Researcher: The target is a GP-PDE domain-containing protein from Actinomycetota.

Target sequence: MQQRLPSLFEEPILFAHRGASAHARENTLNAFSLAQKLGATGVESDIWITADRQIVLDHDGLVRVGLRKKPISTLNRNQLPSHIPTLDELLTHIGSETPISVDVKDVGAFEQLNKYQLNKAIVWLCHPSMETLVRQRPLLPDYRLVNSVRLAKIKEGPERRAASLSQYGIDALNMHITDWNGGLVALVHRFGLAAFGWDLQHPPVIVDGLRMGLDAIFSDWVDRMVDARQTL

Starting minibinder: MSRIERLWRRFERELRRAEREAEAPLAEFEAEYRSSPGGDPEDRRAFSEAFLAFMIDHFRRQIRIAAINFAWDIKDLRRRRRRR

In silico complex, binder last:
Amino acid sequence: MQQRLPSLFEEPILFAHRGASAHARENTLNAFSLAQKLGATGVESDIWITADRQIVLDHDGLVRVGLRKKPISTLNRNQLPSHIPTLDELLTHIGSETPISVDVKDVGAFEQLNKYQLNKAIVWLCHPSMETLVRQRPLLPDYRLVNSVRLAKIKEGPERRAASLSQYGIDALNMHITDWNGGLVALVHRFGLAAFGWDLQHPPVIVDGLRMGLDAIFSDWVDRMVDARQTL
Amino acid sequence: MSRIERLWRRFERELRRAEREAEAPLAEFEAEYRSSPGGDPEDRRAFSEAFLAFMIDHFRRQIRIAAINFAWDIKDLRRRRRRR
Repeated sequence: MQQRLPSLFEEPILFAHRGASAHARENTLNAFSLAQKLGATGVESDIWITADRQIVLDHDGLVRVGLRKKPISTLNRNQLPSHIPTLDELLTHIGSETPISVDVKDVGAFEQLNKYQLNKAIVWLCHPSMETLVRQRPLLPDYRLVNSVRLAKIKEGPERRAASLSQYGIDALNMHITDWNGGLVALVHRFGLAAFGWDLQHPPVIVDGLRMGLDAIFSDWVDRMVDARQTL
Repeated sequence: MSRIERLWRRFERELRRAEREAEAPLAEFEAEYRSSPGGDPEDRRAFSEAFLAFMIDHFRRQIRIAAINFAWDIKDLRRRRRRR
């Protein structure tokens, strides 16, 4: 009979992708609150930095001003649509003990994150560039760092990538669910890295991801993640 | 474009991506196999068989997930119609 491969964590983290985004507007405080009510064990968002140095949550980093879209980086916080929260508002809303995963879309946000007073050990900072993460490691010693990349973009192969990430103190490899299999998760675990998978939206895929030993998963469908976890 | 046609196009894109992701590793395998340095032929054979098995498994899994996603997206579309 099938065996569930163990996660490195006592429990895998069920990250609500942009909040409970299958049920509410993505990247809003309501979506994050709903995610917690539905049983998510972590929340995920995307961060950008404003002209006045506020970290805000949005996927594209562009806001409509009239008929034109403008970069968030060129606008002050008070010029943004009211539905776009700050990172501070998120932290207040979800509490200090909820794991957070953020895609760092604007490298300038790394400097501002260093100034935050929070439980950094449960805050996962994701970036596609290993080089960028390696540079940030000594500047952000208490945060978790995650390389978010597609397997096909890892030119040196996943084994050498895992070895490099481990050598430089990066904490996790995050890839699309189609990039993983149980053997690759086990390989990544042997280097002491957590294995994160994203775009798990349907119950059979979510069950498969959890069964192969992923330490965290990302889904728009919080209820489906919770249901799948309970069957294992 | 209908919602069903949109789901079908997504399925087709996922299949094409799986195909593209298989092509480059297979080309690299062929190049490495032909230019492998001297050594034990049994070791080269074992490596080649393991690599091919890995690639076949990877490709099958990508196709499986694409099919699951399509089937469930259709189910989700049908649920929304019933609620209306």

Modeller: All structures and outcomes here are computed predictions, and none is confirmed by experiment.

Researcher: What does Q62A, in the binder's second helix, do?

Modeller: It underperforms the starting design in silico. Gln62 only grazes the target's Thr178, yet with alanine the binder has no reliable placement. So light a contact does not readily explain the loss. The starting design remains the parent, the one we build on.

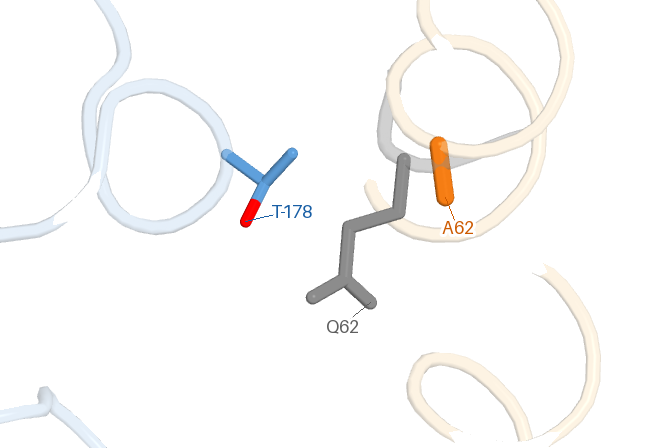
Q62A beside target Thr178, with the old side chain in gray, the new one in orange and the target in blue. Dashes in these pictures mark polar contacts in a single prediction; the text goes by what most predictions agree on, which may be fewer bonds.

Researcher: And D76N, farther along that helix?

Modeller: That is predicted to be harmful. Binder Asp76 forms a salt bridge with target Arg224. Asparagine has a similar shape but no charge, which may be why the modelled complex becomes uncertain. Asp76 stays.

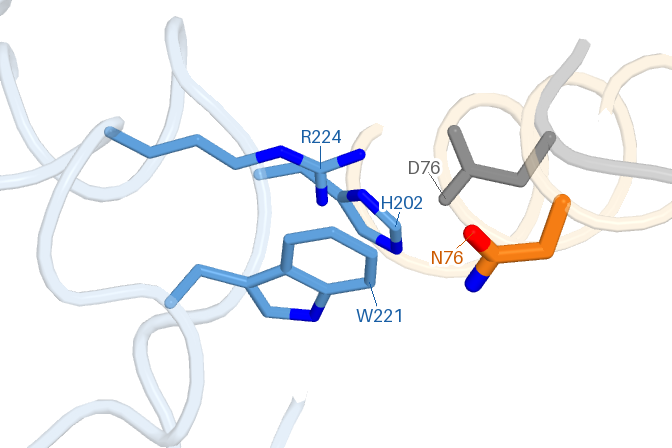
D76N laid onto the parent's pose, with target His202, Trp221 and Arg224.

Researcher: How does I68F fare, also in the second helix?

Modeller: It underperforms in silico and is dropped. Ile68 rests against the target's Pro204 and Val205, a nonpolar patch on a helix. Phenylalanine is nonpolar too, but gives no dependable pose, so its larger ring may fit poorly there.

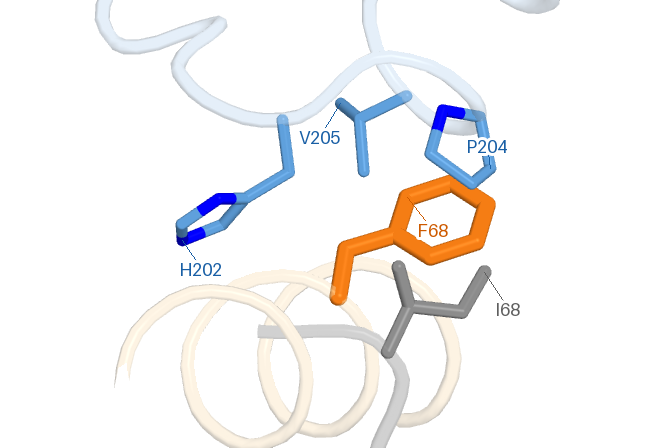
I68F laid onto the parent's pose, near target His202, Pro204 and Val205.

Researcher: What about R61H in the same helix?

Modeller: It outperforms the parent in silico. Arg61 hydrogen-bonds to the backbone of target Trp180 and lies against Asn181. His61 keeps the Trp180 bond, adds one to the backbone of target Ile177 and sits against Thr178. Elsewhere, binder His58 gains a hydrogen bond to target Asn181, and binder Ile65 meets target Val205. A compact polar ring seems to suit this stretch of backbone better than a long, flexible arginine. R61H carries forward.

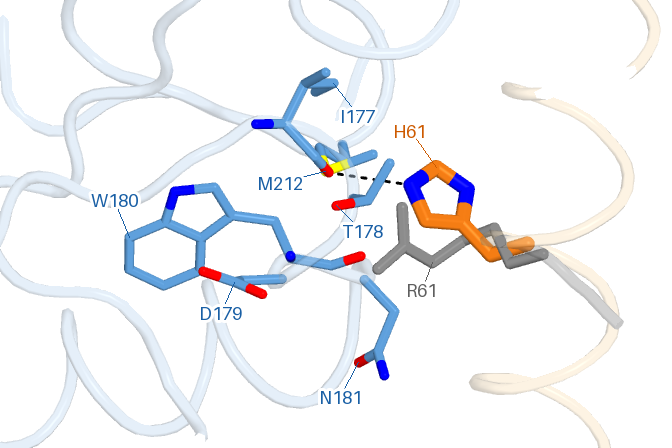
R61H among target Ile177, Thr178, Trp180 and Asn181.

Researcher: With that in place, what does D76E do?

Modeller: The edit is predicted to be harmful, so the parent stands. Glutamate keeps the charge that Asp76 offers target Arg224, but the binder's placement becomes doubtful. Charge alone appears insufficient, and side-chain length probably matters too.

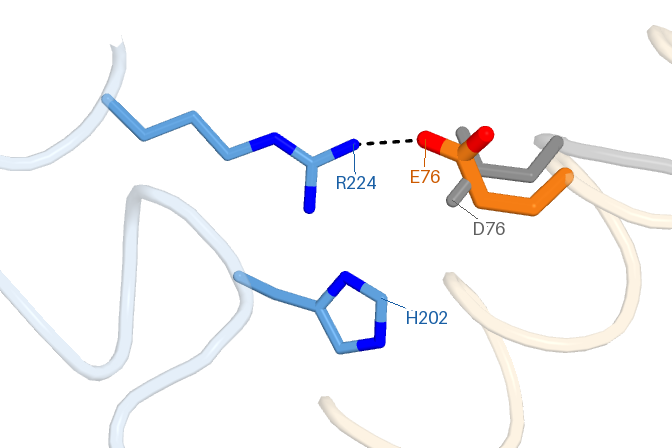
D76E with target His202 and Arg224.

Researcher: Over in the binder's first helix, how about E14R?

Modeller: It underperforms in silico and is not kept in this round. Glu14 has no stable contact with the target, and the arginine variant yields no trustworthy arrangement, so the contacts offer no explanation.

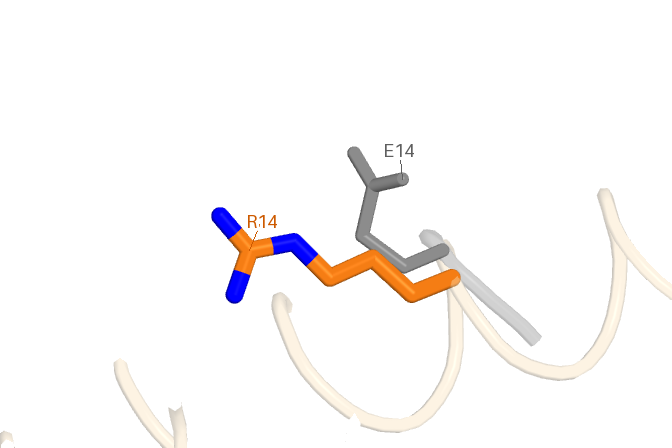
E14R, with no target residue close enough to be drawn.

Researcher: And R17Y, a turn along?

Modeller: That is predicted to be harmful. Arg17 sits near the like-charged target Arg150 and hydrogen-bonds to Thr178. Tyr17 instead hydrogen-bonds to target Arg150 and Asp179 and leans on Arg150 and Ala152, while binder Arg10 gains a salt bridge to target Asp199. However, binder His61 loses its contacts with target Ile177 and Thr178. That loss may outweigh the gains, a reason to look beyond the edited residue. Arg17 stays.

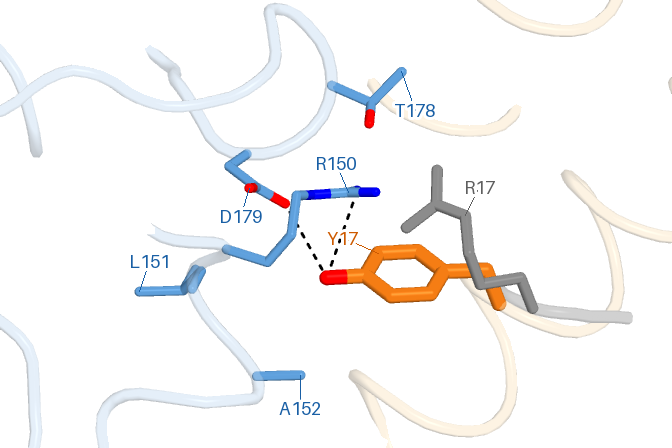
R17Y near target Arg150, Ala152, Thr178 and Asp179.

Researcher: What happens with E21R/F54Y, one edit in each helix?

Modeller: The pair underperforms badly in silico and is discarded. In the parent, Glu21 touches target Ala152 near the like-charged Asp179, and Phe54 just brushes target Asn181. The variant cannot be placed reliably. Arg21 might be repelled by target Arg150, but the effects of the two edits cannot be separated.

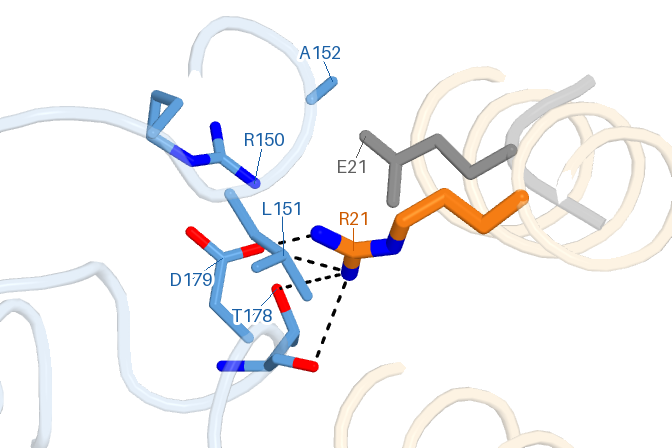
E21R near target Arg150, Ala152 and Asp179.

Researcher: Back at binder position 62, what about Q62W?

Modeller: It is predicted to be very harmful. Gln62 lies against target Thr178 in this parent, and tryptophan leaves the docking unresolved. There may be too little room for its double ring. The parent is unchanged.

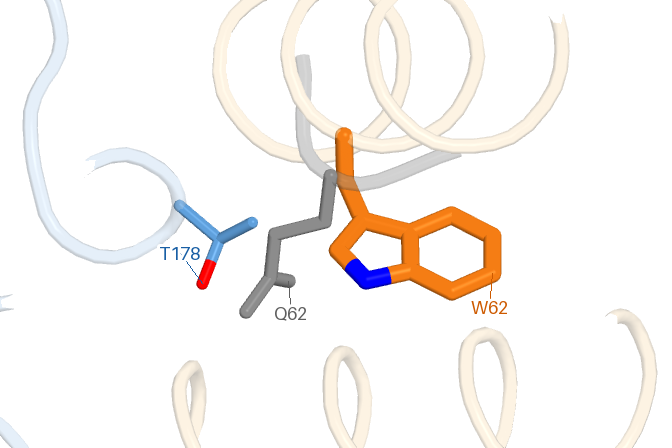
Q62W beside target Thr178.

Researcher: How does D76P do?

Modeller: It underperforms by a wide margin in silico, with no convincing pose, and is set aside. Proline cannot replace the salt bridge to target Arg224. It also lacks the backbone hydrogen used in helical bonding, so it may distort the second helix.

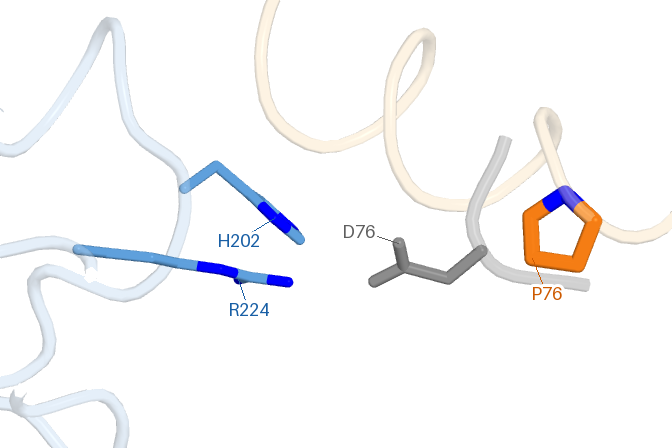
D76P with target His202 and Arg224.

Researcher: And P25F, in the first helix?

Modeller: That is predicted to be helpful, and it joins the parent. Neither Pro25 nor Phe25 makes a consistent target contact here, and binder His58 loses its hydrogen bond to target Asn181, so the contacts do not explain the gain. Removing a proline may steady the helix.

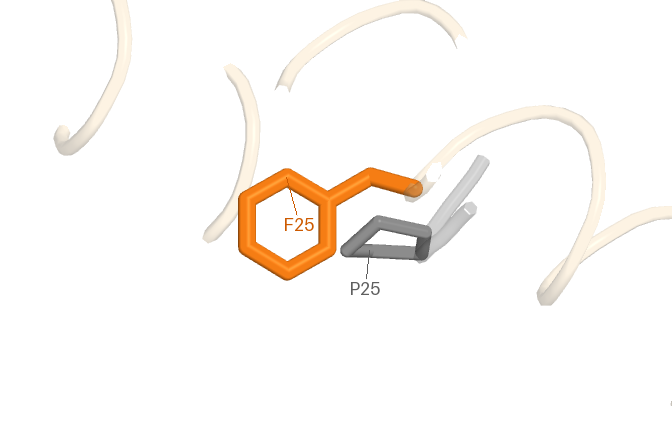
P25F, with no target residue near enough to be shown.

Researcher: What comes of H61Y/D76W?

Modeller: Together they are predicted to be very harmful, and neither is kept. They replace both the histidine that bonds to the backbone of target Ile177 and Trp180 and the aspartate that pairs with target Arg224. No credible complex emerges. Either bulky ring, or both, could be responsible.

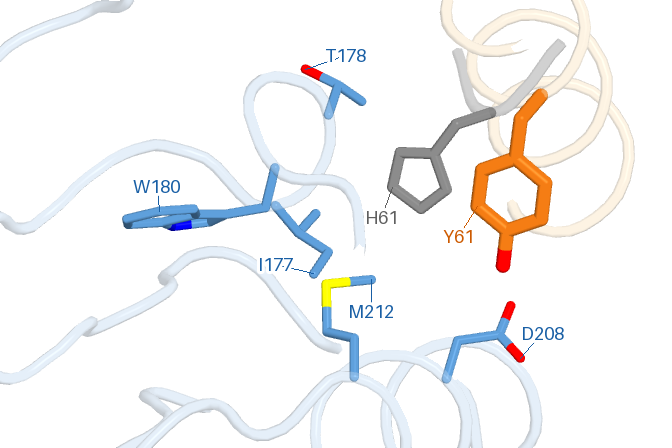
H61Y laid onto the parent's pose, near target Ile177, Thr178 and Trp180.

Researcher: What about combining two earlier edits as E14R/Q62A?

Modeller: The combination outperforms the parent in silico, and both edits carry forward. Where Glu14 has no regular partner, Arg14 forms a salt bridge with target Asp199, and Ala62 keeps the glutamine's contact with target Thr178. Binder Glu21 gains a salt bridge to target Arg150, and binder Phe25 and Phe54 settle against target Ala152 and Leu151 respectively, though binder His58 loses contact with target Asp179.

Each edit underperforms alone, but on an earlier parent. The gain could therefore reflect their pairing, the background that now holds both His61 and Phe25, or a mixture.

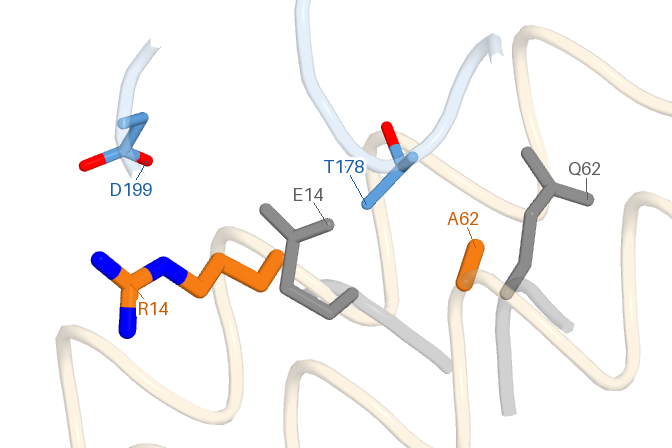
E14R/Q62A with target Thr178 and Asp199.

Researcher: How does I68L compare?

Modeller: It underperforms severely in silico, so Ile68 stays. Leucine is the same size but branches farther from the backbone, and the binder's position becomes uncertain. Taken with I68F, this suggests that target Pro204 and Val205 favor isoleucine's particular shape.

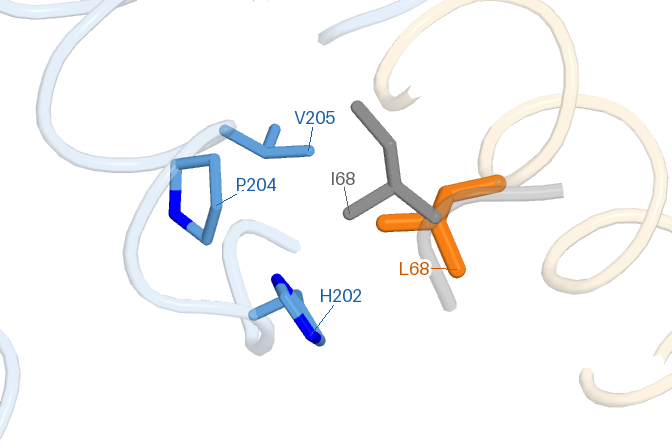
I68L near target His202, Pro204 and Val205.

Researcher: And E21D, in the first helix?

Modeller: It is predicted to be helpful and is kept. Like Glu21, Asp21 forms a salt bridge with target Arg150, touches Ala152 and lies near the like-charged Asp179. Unchanged contacts cannot account for the gain, though a shorter side chain may give up less freedom in forming the bridge.

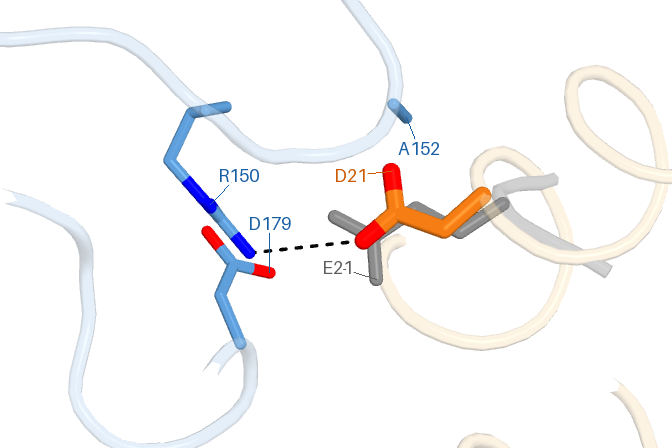
E21D with target Arg150, Ala152 and Asp179.

Researcher: Which design is best overall?

Modeller: The one carrying E14R/E21D/P25F/R61H/Q62A. It far outperforms the starting design in silico, and its interface is predicted with confidence.

Final sequence: MSRIERLWRRFERRLRRAERDAEAFLAEFEAEYRSSPGGDPEDRRAFSEAFLAFMIDHFRHAIRIAAINFAWDIKDLRRRRRRR

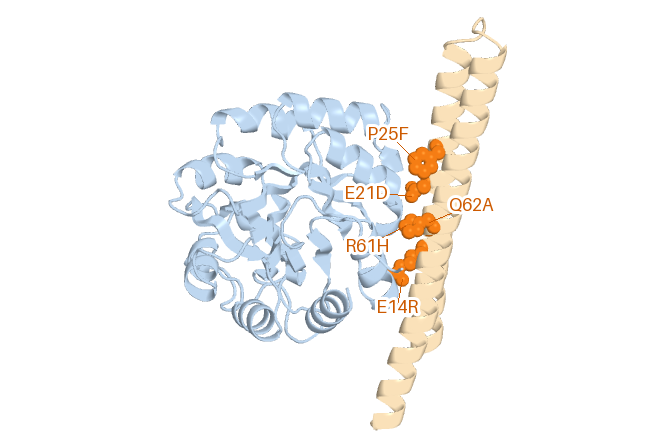
The final complex, with the target in pale blue, the binder in pale orange and side chains that differ from the start as orange spheres.

Researcher: So what does this target want from a binder?

Modeller: On the binder's second helix, the predictions favor histidine at 61 for the backbone of target Ile177 and Trp180, isoleucine at 68 for target Pro204 and Val205, and aspartate at 76 for target Arg224. Binder Arg64 also pairs with target Asp208, binder His58 and Ile65 meet target Thr178, and binder Asn69, Trp72 and Asp73 gather around target His202, though no round tests those positions.

On the first helix, they favor a short acid at 21 facing target Arg150, and phenylalanine over proline at 25, which ends up against target Leu151 and Ala152. Arginine at 14, reaching target Asp199, is favored together with alanine at 62 on the later parent.

The predictions argue against tryptophan at 62, tyrosine at 17, and even conservative replacements of Ile68 or Asp76, where the fit appears to depend on exact shape as well as on chemical type.